A leucine on a loop of BamG1, a protein annotated as a probable NADH-quinone oxidoreductase subunit E, was the landmark of this binding site. Acidic residues flanked it, and a second patch nearby offered a tryptophan, a valine and a proline.

The target sequence was: MEIEKVDQIIDKHNGEVSSLLQIMLDIQSENNWLPKEALGRVSEKLDVPLTRIQHIATFYKAFSLVPKGRHKVHICVGTACHVRGATRILDTVEEAIGIKPGETDLDLKFSLETVNCLGCCALGPVMEVGGKVHGKMSPVKTAEALKTYE

The starting design, a helical minibinder of 85 residues, was: SSAARRRLWNIAFDAAKDWAEKNGFDVEKIRETYSPRNLHDLLTFIALQMSRKDFDRFIAKLRAAGAVDDKMVARLYRLFDKLYQ

Computed backbone of the complex, before any changes:
């Protein structure tokens, strides 16, 4: 996130310490997470100790101090999608990209989540990556599809 | 393995908790957010937030405990050195 954008957000709130929480929420909304450099700029501009800002950032669930992976993988595991088939696909994904559901890998390439499947039985098992739906997955097709993402 | 992930998580959390508290982070919220199921997010949080000096000490603690090999250490320093979007 560019420092110019952080300054614009701060200036929108007239650089007031009383707006600290709103400033942090605006950064979160714009960037999807709170970069260290952005919080440092807020600390400097508002003259608020960075330790106080860091406490707020970890205390409230609305804030994230880590980015998500550039490719967001969703595996549908609802009962309507024949859970036994989806479980095998999920196991394949976990092994292929080295993370568990709810995690982002250390290269920040993939994030993995499970979702409940509503009305997608005709396409199951389904893996969605960054909005692209991969239907009728098998372990082999799943591993190959994941290799296509950079 | 699941056992190796849990062992690394325990060592990493213990190695970083005093640093986290001194820097104003809510340690119990970190434990909740970056539980053993979220080992990689814990390591990413640490790599993004620590100074180089603190991170070198952190990595040294992980090495001394036998929790990481050279490949994992290189991966963690690549993460530390990256700008994240």

All structures and binding effects here were computed rather than measured, and could be mistaken.

In the starting model, binder helices 3 and 5 gathered around that leucine, Leu106. Helix 3 also ran past the target's Glu103, Val66 and Trp33, while a binder loop lay against the target helix bearing Gln54, His55 and Thr58. Each trial made one change to the baseline, the best design up to that point.

The first trial, L79F in helix 5, was predicted to destabilize the complex greatly. Leu79 had rested against the target's Leu106 and Leu108. The variant could not be placed reliably on the target, so its contacts are unknown, but a rigid ring may have been too bulky for that space. The change was discarded.

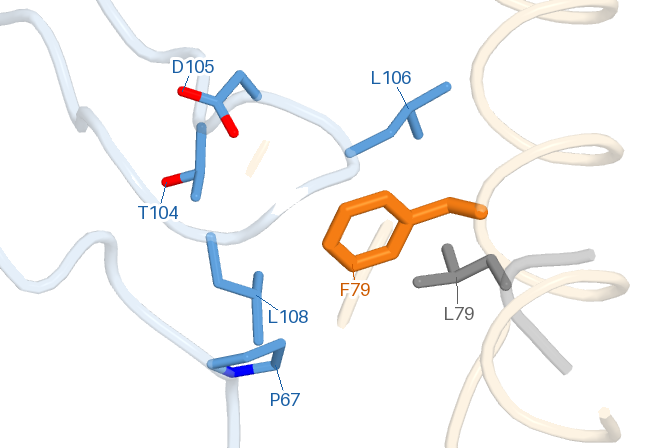
L79F beside target Pro67, Thr104, Asp105, Leu106 and Leu108, with the old side chain in gray, the new one in orange and target residues in blue. Here and below, any dashes link polar atoms that lie close in one sampled model; only those that persist from model to model count as bonds in the text.

With Y84H, near the end of helix 5, the binder was predicted to bind much more tightly, and it became the baseline. Tyr84 had touched the target's Trp33, whereas His84 had no lasting partner. The binder's Leu83 now reached target Pro67, while its Gly24 lost hydrogen bonds to target His55 and its Phe25 left target Thr58. Removing the tyrosine may have let the binder settle differently, since the histidine offered no evident contact of its own.

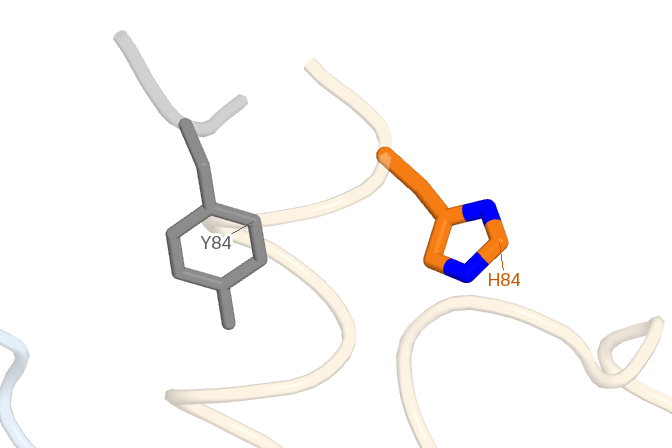
Y84H, with the old binder laid onto the new pose and no target residue near enough to draw.

The change L43V, in helix 3, was predicted to bind far more weakly and was dropped. Valine still met the target's Leu106, as leucine had, but the binder's Met72 and Leu76 no longer did. In this background, the shorter, branched side chain apparently loosened the surrounding hydrophobic cluster.

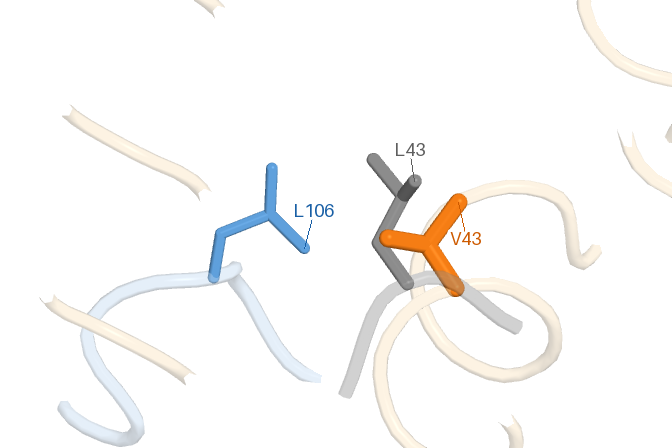
L43V beside target Leu106.

In helix 5, L76F was predicted to destabilize the complex severely, so leucine stayed. Both side chains lay against the target's Leu106, but with phenylalanine present the binder's Met72 lost that contact. The ring probably fitted poorly among its closely spaced neighbours.

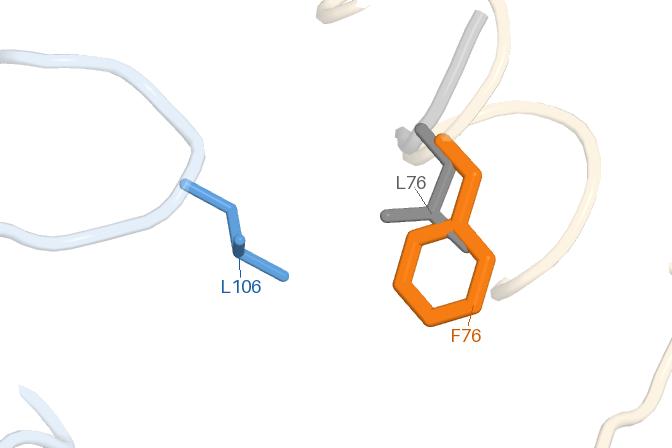
L76F beside target Leu106.

The fifth trial, L48N in helix 3, was predicted to stabilize the complex and was carried forward. Asparagine kept leucine's contact with the target's Trp33, and the binder's Asn23 gained a backbone hydrogen bond to target Gln54. An amide can lie against an aromatic ring while tolerating water, which may have suited this spot, although the benefit could also have come from the distant bond.

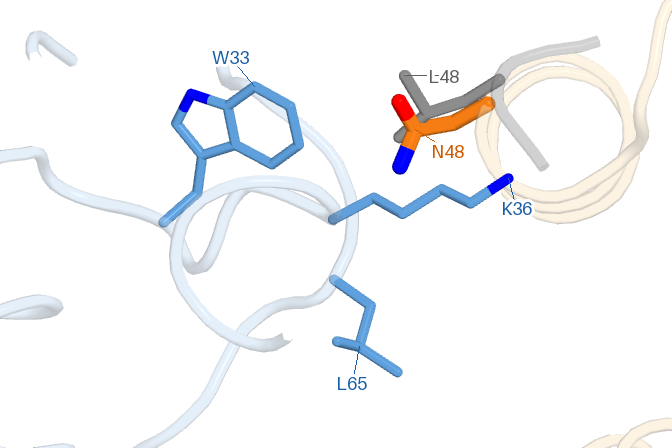
L48N with target Trp33, Lys36 and Leu65.

G24A, in the loop after helix 1, was predicted to leave binding about the same. Glycine had only grazed the target's Thr51 and Gln54, and alanine settled against Thr51. The added methyl group seemed to count for little, and the baseline kept glycine.

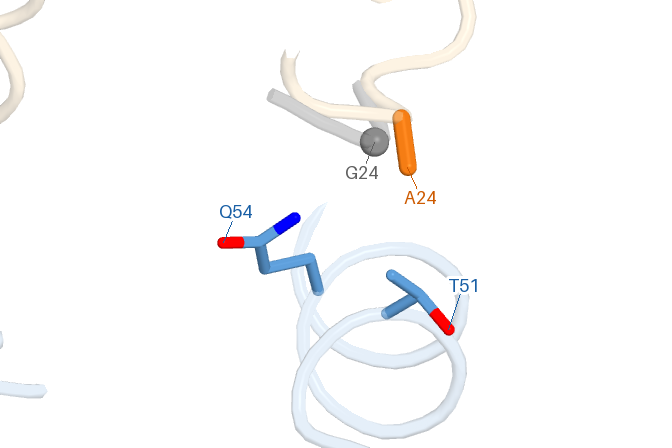
G24A near target Thr51 and Gln54.

The variant with D41N, in helix 3, was predicted to bind more tightly and became the baseline. Asp41 had touched the target's Val66 and hydrogen-bonded to the backbone of Thr104. Asn41 bonded to the target backbone at both Gly102 and Thr104 and lay against Glu103, which also gained a hydrogen bond from the binder's His40. Unlike a carboxylate, an amide can donate hydrogen bonds to backbone carbonyls, and losing a negative charge probably helped beside this acidic loop.

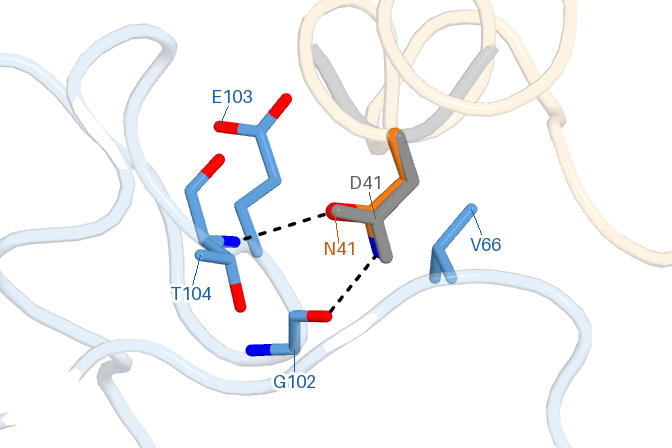
D41N with target Val66, Gly102, Glu103 and Thr104.

Back in the loop, G24H made no appreciable difference to predicted stability and was not kept. Histidine leaned on the target's Thr51, which glycine had merely brushed, and the binder's Thr44 reached target Pro67. Taken with the alanine result, this suggested that Thr51 offered little reward for closer contact.

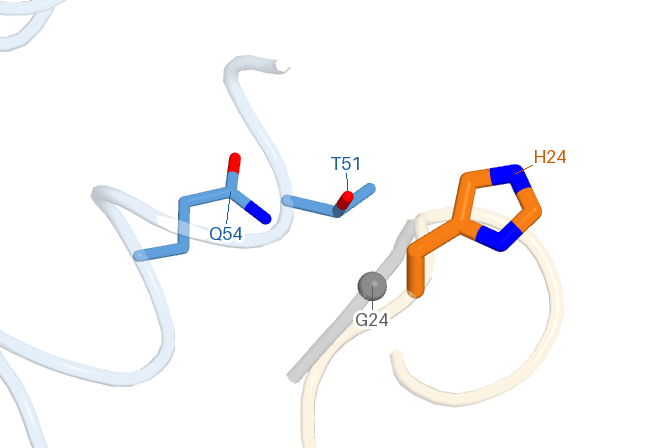
G24H near target Thr51 and Gln54.

With L76Y the binder was predicted to bind more weakly, and the baseline stood. Tyrosine preserved the contact with target Leu106, but the binder's Met72 parted from that residue and its Asn48 from target Trp33. New contacts from binder Gly24 to target His55, and from Phe25 to target Thr58 and Leu65, did not compensate. Both aromatic results pointed to a space better shaped for leucine.

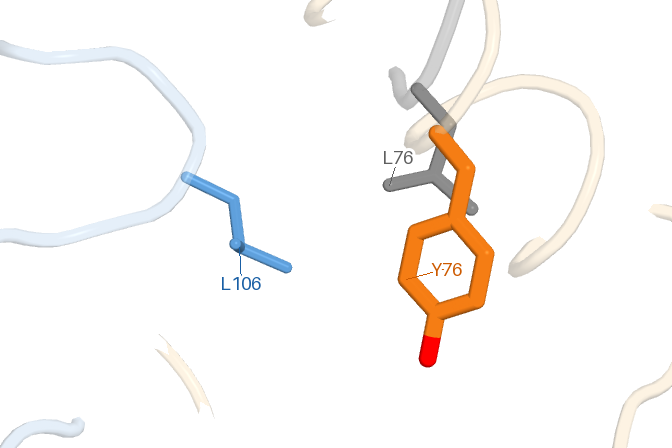
L76Y beside target Leu106.

The tenth trial, N41H, was predicted to destabilize the complex greatly, and asparagine remained. Histidine kept the bond to the target's Gly102 backbone and touched Val66, but gave up the Thr104 bond and the Glu103 contact. The binder's His40 lost its side-chain bond to Glu103, and its Met72 and Leu76 left target Leu106, although its Gly24 and Phe25 gained contacts. Aspartate and asparagine had both reached Thr104, so the larger ring probably mismatched the loop's geometry.

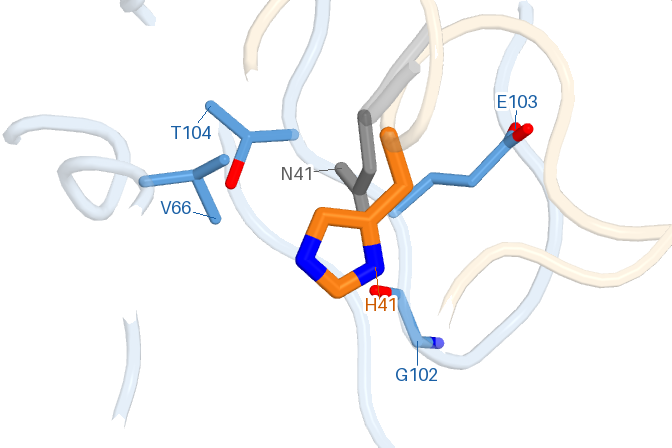
N41H with target Val66, Gly102, Glu103 and Thr104.

One position earlier in helix 3, H40S was predicted to bind about as tightly as the baseline, which was retained. His40 had lain against the target's Ile99, Glu103 and Leu106. Serine kept the hydrogen bonding to Glu103 and the Leu106 contact, lost Ile99, and added a bond to the target's Thr104 backbone. The polar gain may have balanced the smaller contact surface.

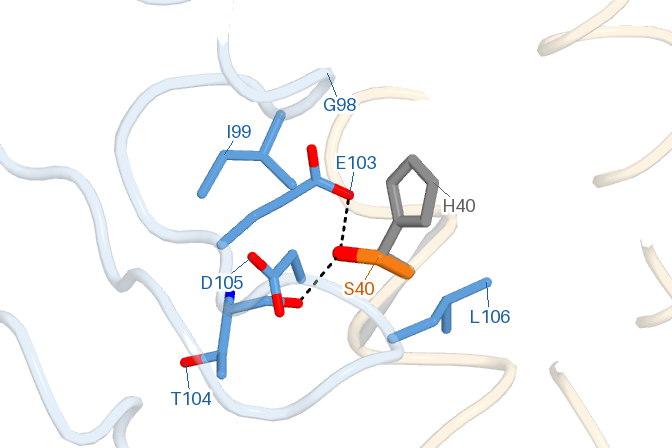
H40S with target Ile99, Glu103, Thr104 and Leu106 among the residues drawn.

The charge reversal K82E, in helix 5, was predicted to destabilize the complex and was set aside. Lys82 had sat near the target's Arg70, another positive charge, but had also hydrogen-bonded to the backbone of target Asp107. Glutamate instead touched target Leu108, and the binder's Asn23, His40 and Leu76 lost contacts. Giving up the backbone bond and bringing an acid toward an acidic loop plausibly outweighed any relief from repulsion.

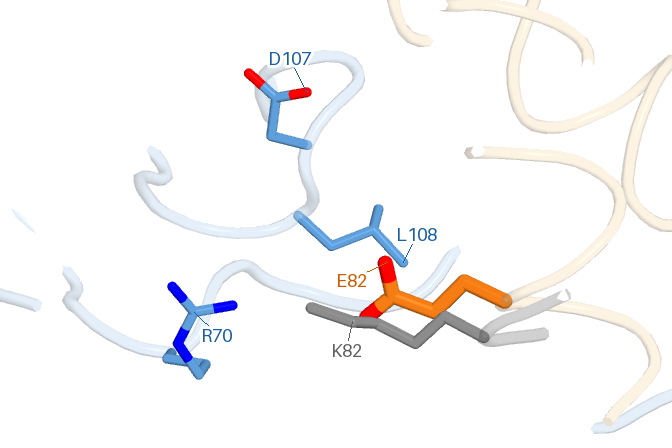
K82E with target Arg70, Asp107 and Leu108.

N38K, in the loop before helix 3, left predicted binding essentially unchanged and was not adopted. Asn38 had skimmed the target's Pro101, Gly102 and Glu103, whereas lysine rested on Gly102. The side-chain bond from binder His40 to Glu103 disappeared, and the new positive charge found no salt bridge.

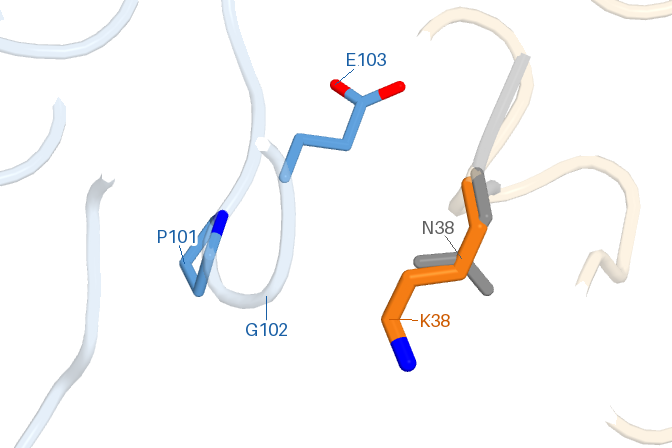
N38K near target Pro101, Gly102 and Glu103.

With T44W, in the middle of helix 3, the binder was predicted to bind far more weakly, so threonine stayed. Thr44 had touched only the target's Val66. Tryptophan also spread over Pro67, Thr104, Asp105, Leu106 and Leu108, hydrogen-bonding to the target backbone at Thr104 and Asp105. Elsewhere the binder's Asn41 and Gln49 gained contacts, while its Asn23, His40 and Leu76 lost some. The large indole may have acted as a wedge, touching so much because it had too little room.

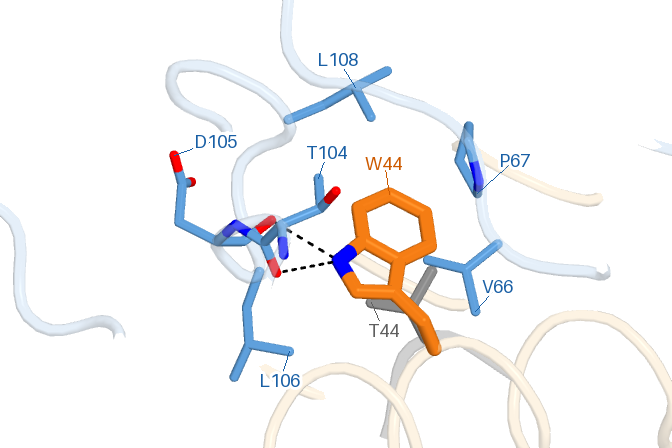
T44W with target Val66, Pro67, Thr104, Asp105, Leu106 and Leu108.

L83M, in helix 5, was predicted neither to stabilize nor to destabilize the complex appreciably. Methionine kept leucine's contact with the target's Pro67 and extended to Trp33, while the binder's Leu76 slipped off target Leu106. Either hydrophobic side chain seemed adequate, and the baseline kept leucine.

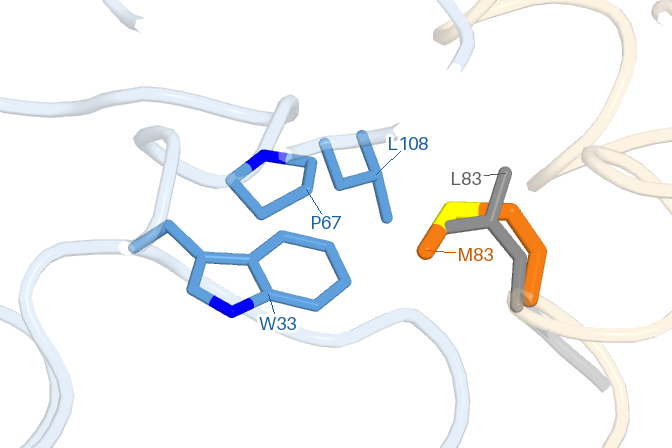
L83M with target Trp33, Pro67 and Leu108.

The loop variant Y34F was predicted to bind more weakly and was dropped. Both rings lay on the target's Val66, but hydrogen bonds from binder Asn23 to target Gln54 and from binder His40 to target Glu103 were lost. The tyrosine hydroxyl had no evident target partner, so the local contacts did not explain its value.

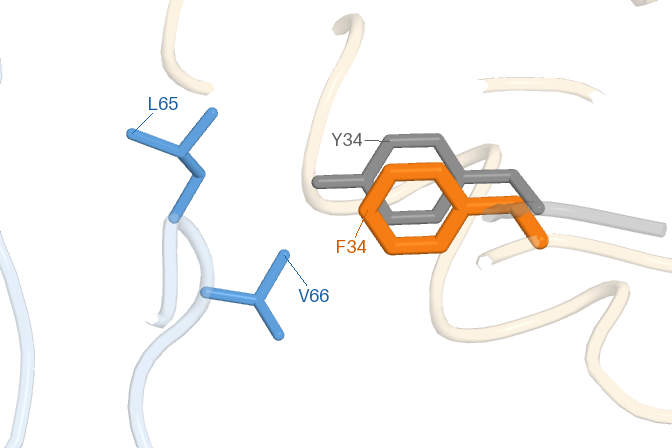
Y34F beside target Leu65 and Val66.

In the loop after helix 1, F25Y was predicted to destabilize the complex, and phenylalanine was retained. Phe25 had rested on the target's Gln54. Tyrosine added a hydrogen bond to it and reached target Thr58 and Leu65, and the binder's Asp26 and Leu83 also gained contacts. However, binder Asn23 lost its backbone bond to Gln54, so the hydroxyl may have competed for a partner that was already satisfied.

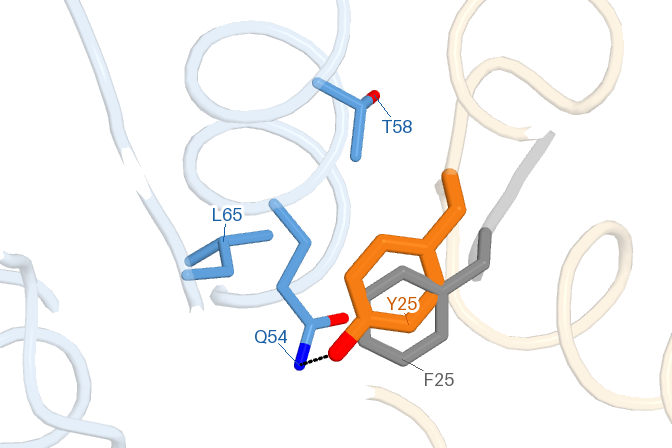
F25Y with target Gln54, Thr58 and Leu65.

With N38R, the binder was predicted to bind much as before, and the baseline stood. Like lysine, arginine lay on the target's Gly102, where asparagine had made only glancing contact. Neither basic residue seemed placed to exploit the loop's negative charge.

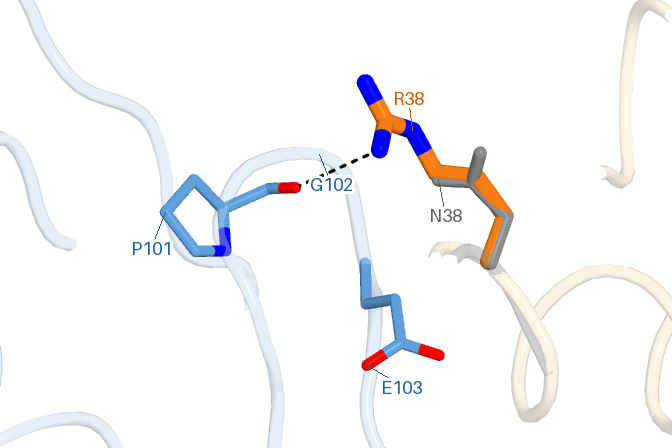
N38R near target Pro101, Gly102 and Glu103.

L43V, tried again on a baseline that now held Asn41 and Asn48, was predicted to leave stability about the same and was not kept. As before, valine maintained leucine's contact with target Leu106 while the binder's Met72 and Leu76 lost theirs. Those losses alone therefore could not explain the earlier large penalty. The intervening changes may have made the interface more forgiving, though neither was tested separately with valine.

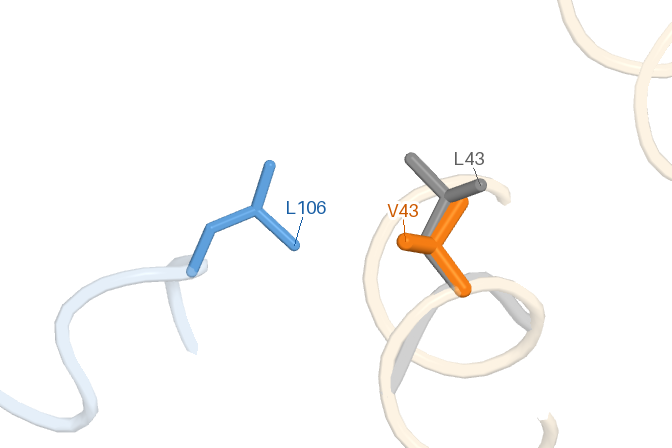
L43V in the later baseline, beside target Leu106.

The best design combined Y84H, L48N and D41N. It had a confidently modelled interface and was predicted to bind much more tightly than the start.

Its sequence was: SSAARRRLWNIAFDAAKDWAEKNGFDVEKIRETYSPRNLHNLLTFIANQMSRKDFDRFIAKLRAAGAVDDKMVARLYRLFDKLHQ

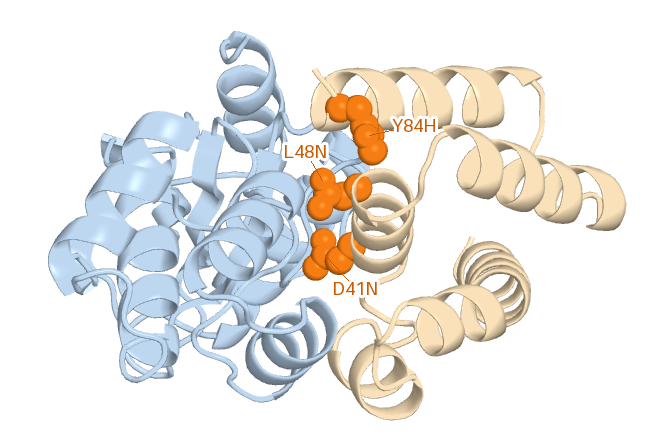
The whole final complex, with the target in pale blue, the binder in pale orange and the side chains changed by D41N, L48N and Y84H as orange spheres.

The predictions favored a binder that surrounded the target's Leu106 with aliphatic side chains, here Leu43, Met72, Leu76 and Leu79, and hydrogen-bonded to the loop carrying it. A compact neutral amide served best at binder position 41, histidine or serine at 40, and lysine rather than glutamate at 82. The binder's Arg5 and Arg75 formed salt bridges with target Glu103 and Asp107, although neither was varied. Across the rest of the site, the preferred binder placed Tyr34 and Thr44 on target Val66, leucine or methionine at 83 on Pro67, Asn48 on Trp33 and Phe25 on Gln54, with histidine rather than tyrosine at 84.

Binder positions 24 and 38 accepted the substitutions tried without benefit, and valine at 43 was tolerated in only one background. Above all, the predictions disfavored rings at binder positions 41, 44, 76 and 79, where a side chain of modest size fared better even when a larger one touched more of the target.